User: The target is a DUF5071 domain-containing protein from Gammaproteobacteria, possibly just one domain of it. Its sequence is MIPLSKHDLDSVEKLSAASDSEVIAILPDLFKWFEDCNWPVFPAICKRISKLQTGHQTEIKNVLLGQDVILKCNVVGHLFPLMDLAQVLQYRSLLQSLVDNASLEDFTEGLIDYVEIQLSRIAKNT

The starting design is a 64-residue minibinder: SEMREAIRAALKRLIGINLRDILAWADRLMESDPEAGEAVIAVLFEMKEERRERRRERFGEDRQ

Computed backbone of the complex, before any changes:
Amino acid sequence: MIPLSKHDLDSVEKLSAASDSEVIAILPDLFKWFEDCNWPVFPAICKRISKLQTGHQTEIKNVLLGQDVILKCNVVGHLFPLMDLAQVLQYRSLLQSLVDNASLEDFTEGLIDYVEIQLSRIAKNT
Amino acid sequence: SEMREAIRAALKRLIGINLRDILAWADRLMESDPEAGEAVIAVLFEMKEERRERRRERFGEDRQ
């Protein structure tokens, strides 16, 4: 289930049949593939993670509170749109903090645009 | 322009600075020197567009 390379589609295909418990057990390894959303394995990994209703909080918080803007962009810009709104709502305060404390790099990489989309989604549906 | 080049050089040294402080600076400049204030905003969006184009180039390289 953990890809051996960015092109290992056979390993990621197994993720669709895996249980939530199995995915959660390897979640840190799967999040390594969020480094580049253009890698062939990323869409399947992102889609599978988006279905989790629990067990994603530690890894997502680690990304959003960390220093890697590209990882943040891929989580907020590609993962969050696929997640149920109820799951995204858990991160509302963190999303607001990303806007309030945005760096120049956060802006130039497009993170703020992604965050504003999710904050707007939350505002329209709550 | 020499002004835009100076602004770009300054912002590159400040890449980790809070965006709010940069925008407050630009807002103050707009009151006293509108050309300078507009240049700060223009450079910010130029830097953003440059990053988007570099990401697009990597996209083409990574998909085979």

Where is the site?

Reply: It centers on the target's mostly helical stretch from Asp100 to Tyr114, which offers hydrophobic Leu104 and Phe107 among several acidic residues. The target's Asp36–Asn38 loop also contributes. Every structure and binding effect here is calculated, not measured.

User: What does the binder swap Asn18→Phe do?

Reply: It is predicted to diminish binding sharply. Asn18 sits in a binder loop and only grazes the target from Asp100 to Ser103. With Phe, no reliable complex emerges, perhaps because the ring is too bulky for this spot. Asn stays.

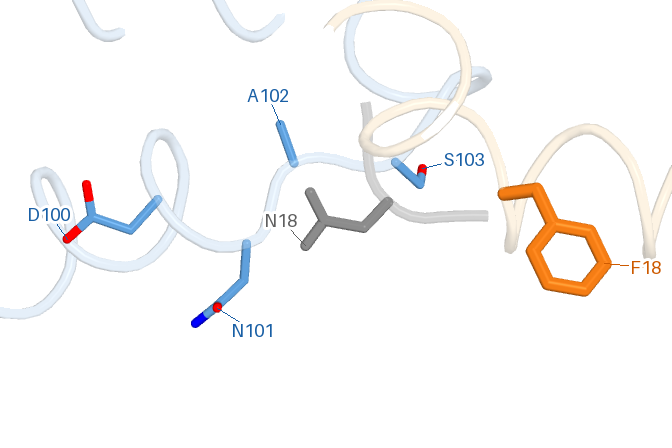
Asn18→Phe overlaid on the earlier pose near target Asp100 to Ser103, with the old side chain gray, the new one orange and target residues blue. Each close-up shows one of several predicted models, with close polar atoms joined by dashes; the discussion ignores those that don't recur across predictions.

User: How about Ile15→Tyr?

Reply: Predicted affinity is about the same. Both side chains pack against the target's Leu104 and Glu105, and this loop position keeps its backbone hydrogen bond to Glu105. Tyr adds one to Leu104, while binder Leu19 stops packing against target Ala102. The parent sequence, meaning the best design so far, keeps Ile.

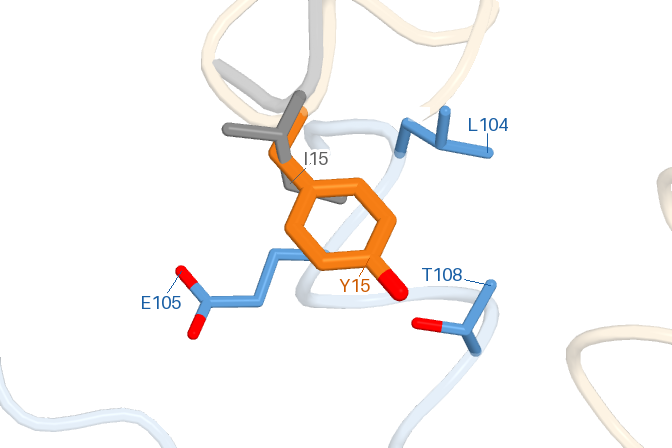
Ile15→Tyr beside target Leu104, Glu105 and Thr108.

User: And Ile17→Val?

Reply: This swap is predicted to boost binding, and it enters the parent sequence. The loop's backbone hydrogen bond to target Leu104 is unchanged. Elsewhere, binder Arg20 gains packing and a salt bridge with target Asp100, while binder Leu19 and Arg51 lose packing against Ala102 and Glu109, respectively. The smaller side chain may let the loop settle differently, but the contacts give no clear cause.

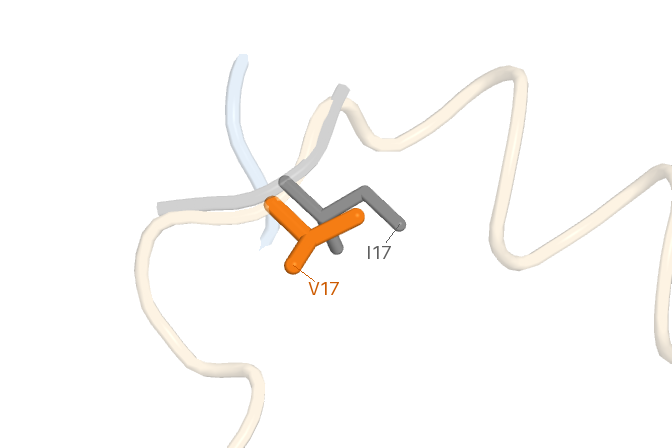
Ile17→Val, with no target residue close enough to draw.

User: What happens with Asp62→Pro?

Reply: It is predicted to be tolerated, with no real gain. Asp62, in the binder's tail, rests against target Asn38 but lies near the like-charged Asp36. Pro makes no lasting contact, so relief from repulsion may offset the lost packing. It is not adopted.

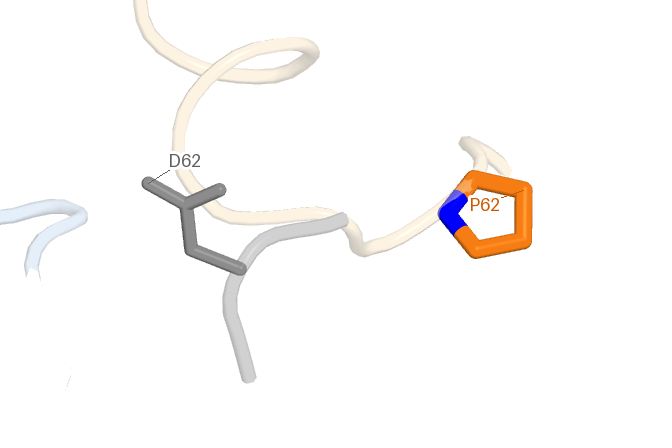
Asp62→Pro, with the old binder overlaid on the new pose and no target residue close enough to draw.

User: What about Leu44→Ile?

Reply: Predicted affinity increases. In the binder's third helix, Leu44 packs against target Leu104, whereas Ile reaches both Leu104 and Phe107. Binder Arg51 also regains its packing against Glu109. Branching closer to the backbone seems to suit this hydrophobic patch, and Ile44 is carried forward.

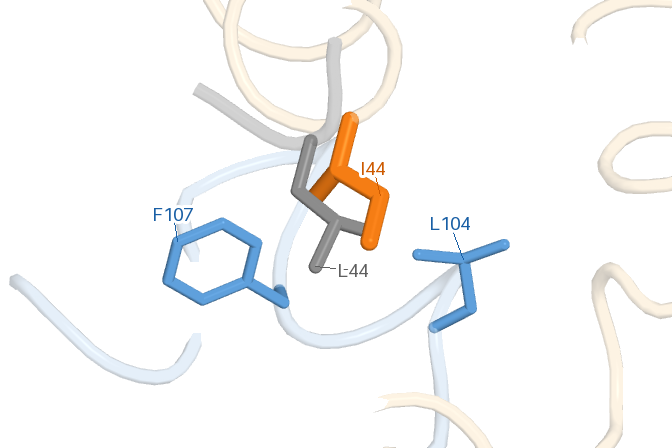
Leu44→Ile beside target Leu104 and Phe107.

User: How does Asn18→Pro fare?

Reply: Predicted binding hardly moves. Where Asn brushes the target from Asp100 to Ser103, Pro brushes Ala102 to Leu104. Its compact ring apparently fits where Phe does not, but the parent sequence is unchanged.

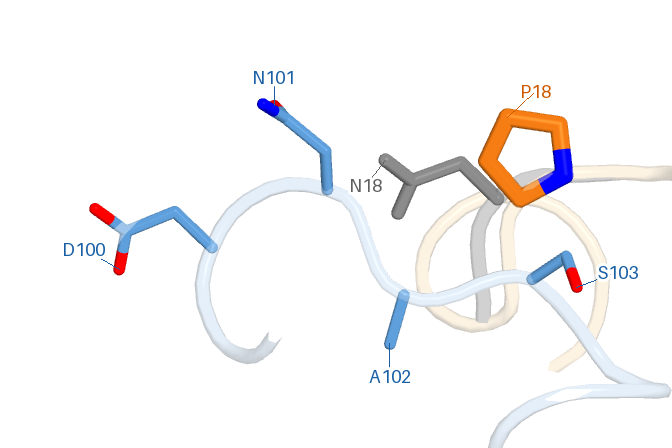
Asn18→Pro near target Asp100 to Ser103.

User: And Phe45→Tyr?

Reply: The swap is predicted to be neutral. Either ring packs from the third helix against target Phe107, and the added hydroxyl finds no target partner. Binder Asp62 picks up a salt bridge to target Lys6, without evident benefit. Phe stays.

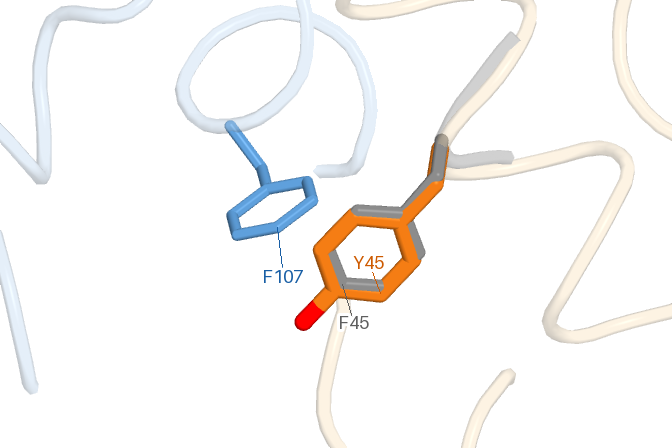
Phe45→Tyr beside target Phe107.

User: What does Met47→Tyr do?

Reply: It is predicted to be severely damaging. Met47, also in the third helix, lies against target Thr108, and with Tyr the model finds no dependable placement for the binder. A flexible chain may fit there where a broad, rigid ring cannot. Met is kept.

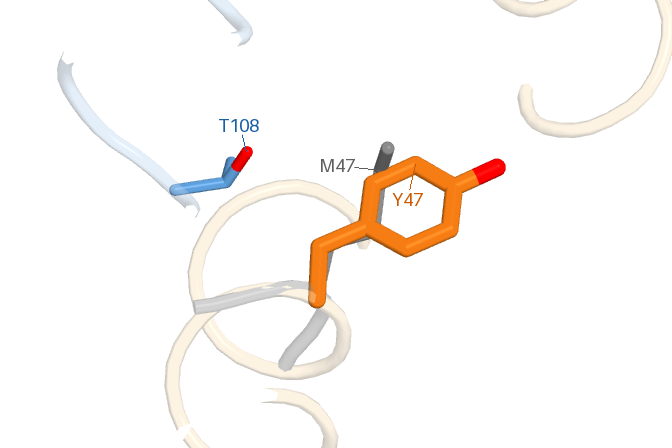
Met47→Tyr overlaid on the earlier pose beside target Thr108.

User: What about Asp62→Pro now that Ile44 is present?

Reply: Predicted affinity is again essentially unchanged. The charge beside target Asp36 disappears, and packing against Asn38 fades to a light touch. This tail position seems to contribute little, and the parent sequence stands.

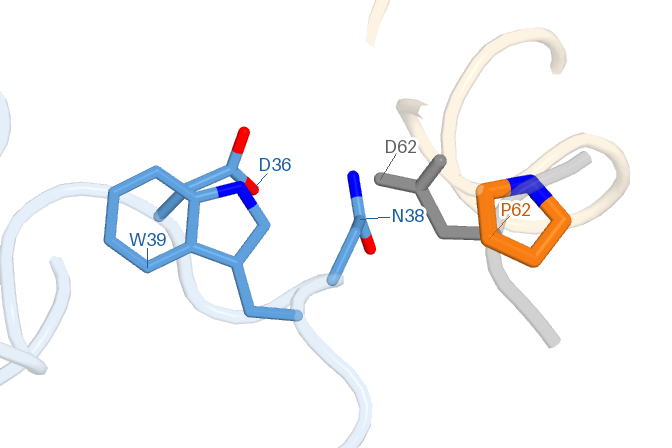
Asp62→Pro near target Asp36, Asn38 and Trp39.

User: How does a candidate with Leu19→Met, Arg20→Asn, Ile22→Met and Phe45→Met fare?

Reply: Predicted affinity decreases steeply, and the candidate is dropped. In the binder's second helix, Leu19 packs against target Leu104 and Phe107 and forms a backbone hydrogen bond with Ala102. Arg20 bonds to the backbone of Asp100, and Ile22 packs against Leu104. Binder Phe45 meets Phe107. The candidate has no credible bound arrangement. Reshaping so much hydrophobic packing may be responsible, but no single swap can be blamed from this result.

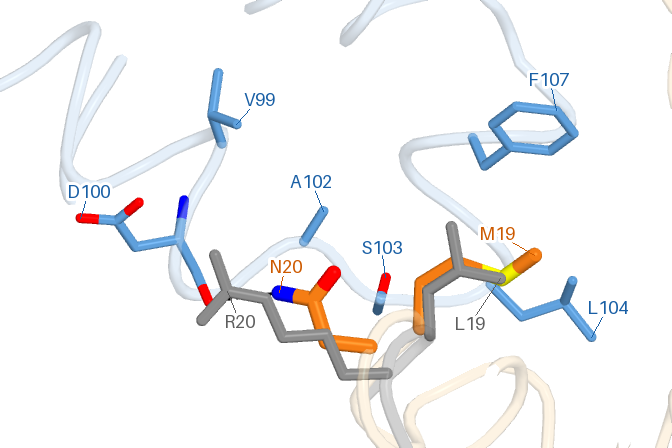
Leu19→Met and Arg20→Asn near target Asp100, Ala102, Leu104 and Phe107.

User: And Asn18→Pro, Asp33→Asn, Arg54→Glu and Asp62→Pro together?

Reply: The combination is predicted to be advantageous, and all four join the parent sequence. Pro18 skims target Ala102 to Leu104, and Pro62 gives up both the packing on Asn38 and the like-charge approach to Asp36. Binder positions 33, in a loop, and 54, in the third helix, have no stable target contact before or after. Each proline alone is predicted to be neutral, and the contacts do not explain the joint gain.

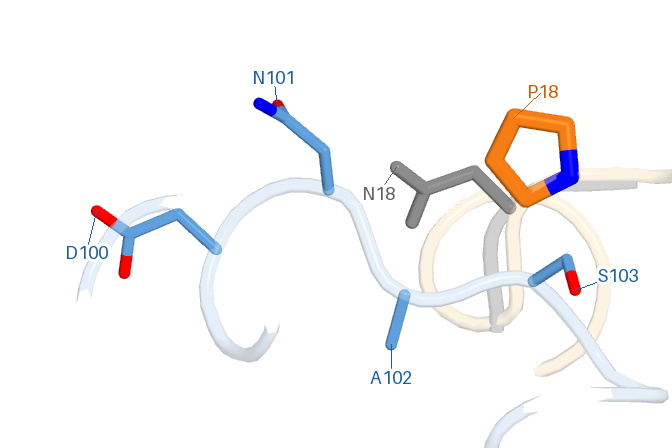
Asn18→Pro near target Asp100 to Ser103.

User: What about Leu14→Ile, Ile15→Val, Leu19→Phe and Phe59→Leu?

Reply: This set is predicted to diminish binding greatly and is not kept. In the parent sequence, Leu14 of the first helix grazes target Leu104, while Ile15 and Leu19 pack against it. Binder Phe59 covers target Cys37 and Asn38. After the swaps, no trustworthy complex forms. All four remain hydrophobic, which suggests that shape matters, though their effects cannot be separated.

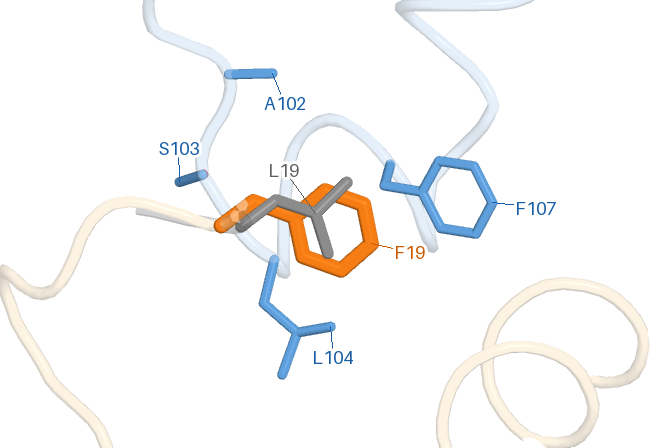
Leu19→Phe overlaid on the earlier pose near target Ala102, Ser103, Leu104 and Phe107.

User: What happens with Leu11→Phe, Pro18→Tyr, Arg51→Gln and Arg55→Ile?

Reply: Predicted affinity decreases drastically, so the parent sequence stands. Binder Leu11 packs against target Leu104, Pro18 lightly touches Ala102 to Leu104, and both arginines form salt bridges from the third helix to Glu109. The candidate cannot be placed with confidence. Losing those positive charges is one plausible cause, and an aromatic ring at binder position 18 is another, given the Phe result. Neither is isolated here.

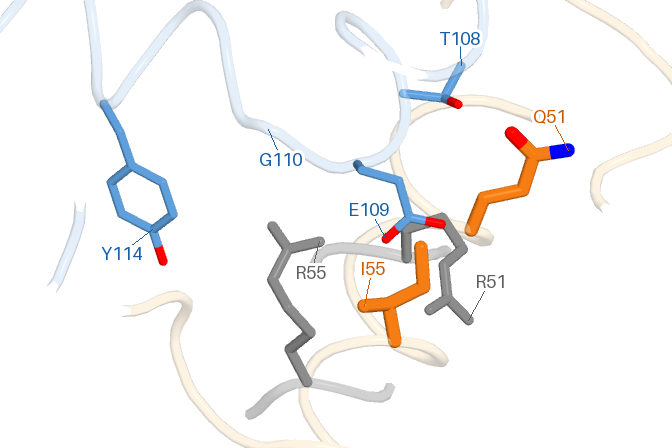
Arg55→Ile and Arg51→Gln overlaid on the earlier pose near target Thr108, Glu109, Gly110 and Tyr114.

User: How about Gly16→Lys, Val43→Gly, Arg58→Lys and Phe59→Tyr?

Reply: Together they are predicted to be tolerated, with no net benefit. Gly16, in a binder loop, only brushes target Ser103, whereas Lys packs against Glu105 and forms a salt bridge with it. Lys58 loses the arginine's salt bridge to target Asp36. Tyr59 hydrogen-bonds to Asp36 and packs against it in place of Cys37, keeping Asn38. Binder position 43 makes no steady contact either way, and Leu19 loses its packing on Leu104. Gains and losses may cancel, and none of the swaps is retained.

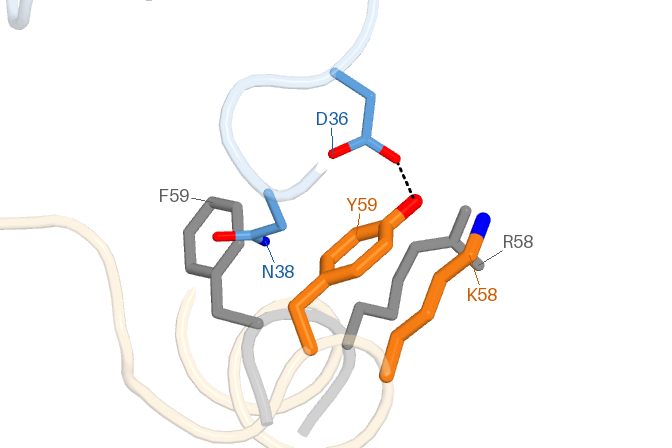
Phe59→Tyr and Arg58→Lys near target Asp36 and Asn38, with the old binder overlaid on the new pose.

User: What does Arg51→Glu do?

Reply: The swap is predicted to be highly damaging. Glu still packs against target Thr108 and Glu109, but the salt bridge to Glu109 gives way to a close approach of negative charges. Since the packing survives, the charge reversal is the likely cause. Arg stays.

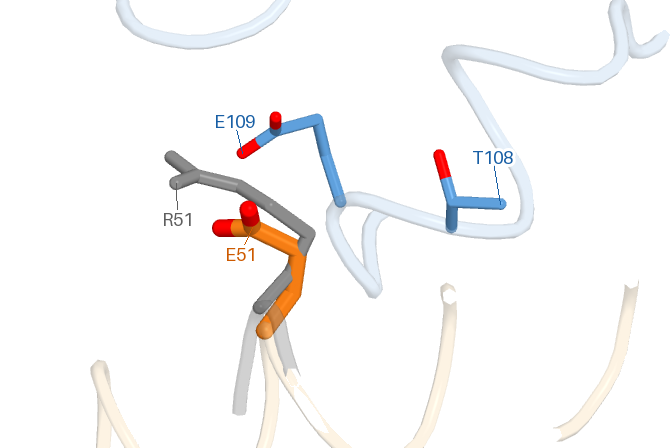
Arg51→Glu beside target Thr108 and Glu109.

User: And Phe45→Tyr in the current parent sequence?

Reply: There is again no appreciable change in predicted affinity. Both rings lie against target Phe107, suggesting that the aromatic surface matters more than the hydroxyl. Phe is retained.

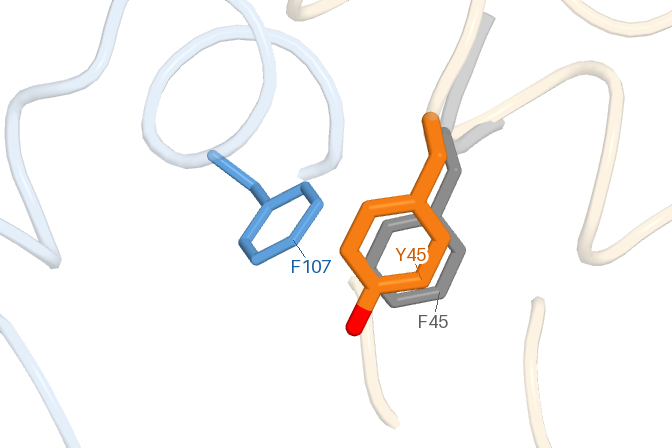
Phe45→Tyr next to target Phe107.

User: What about Ile22→Met alone?

Reply: It is predicted to diminish binding substantially and is not adopted. Ile22 now only grazes target Leu104, yet Met leaves no convincing complex. So light a contact does not explain the loss. Ile may instead support the binder's fold around the site. This swap could also contribute to the poor prediction for the earlier candidate containing it.

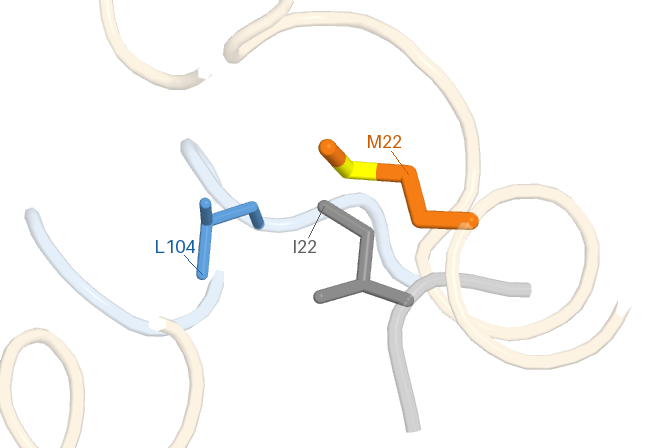
Ile22→Met near target Leu104.

User: Which design comes out best?

Reply: It carries Ile17→Val, Asn18→Pro, Asp33→Asn, Leu44→Ile, Arg54→Glu and Asp62→Pro. Its predicted affinity is far above that of the starting design, and its interface is modelled with confidence. Its sequence is SEMREAIRAALKRLIGVPLRDILAWADRLMESNPEAGEAVIAVIFEMKEERREERRERFGEPRQ

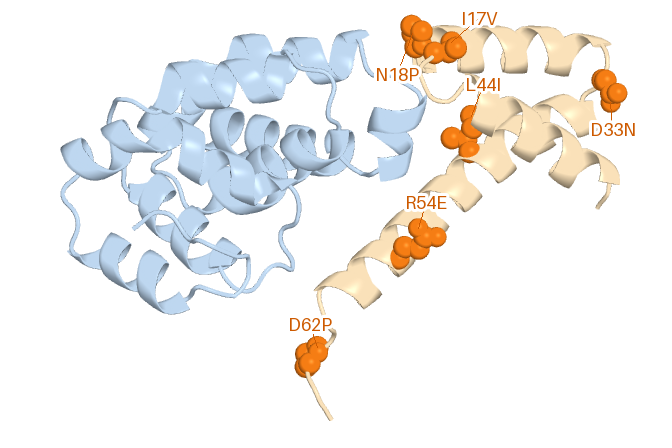
The final complex, with the target pale blue, the binder pale orange and side chains that differ from the start as orange spheres.

User: What does this target want from a binder?

Reply: The predictions favor closely fitted hydrophobic side chains around the target's Leu104 and Phe107. The binder supplies Leu11, Ile15, Leu19 and Ile44, plus Phe or Tyr at 45, with Met47 against Thr108. Backbone hydrogen bonds from binder positions 15, 17 and 19 hold target Glu105, Leu104 and Ala102, respectively, and Val is preferred to Ile at 17.

The surrounding acidic residues are met by positive charges. Binder Arg51 and Arg55 pair with Glu109, Lys48 with Asp113, and Arg58 with Asp36, while binder Phe59 covers Cys37 and Asn38. The evidence for charge is clearest at 51.

On the binder, the predictions favor keeping position 18 compact and avoiding Tyr at 47, Glu at 51 and Met at 22. They also argue against reshaping several of the hydrophobic contacts around target Leu104 at once.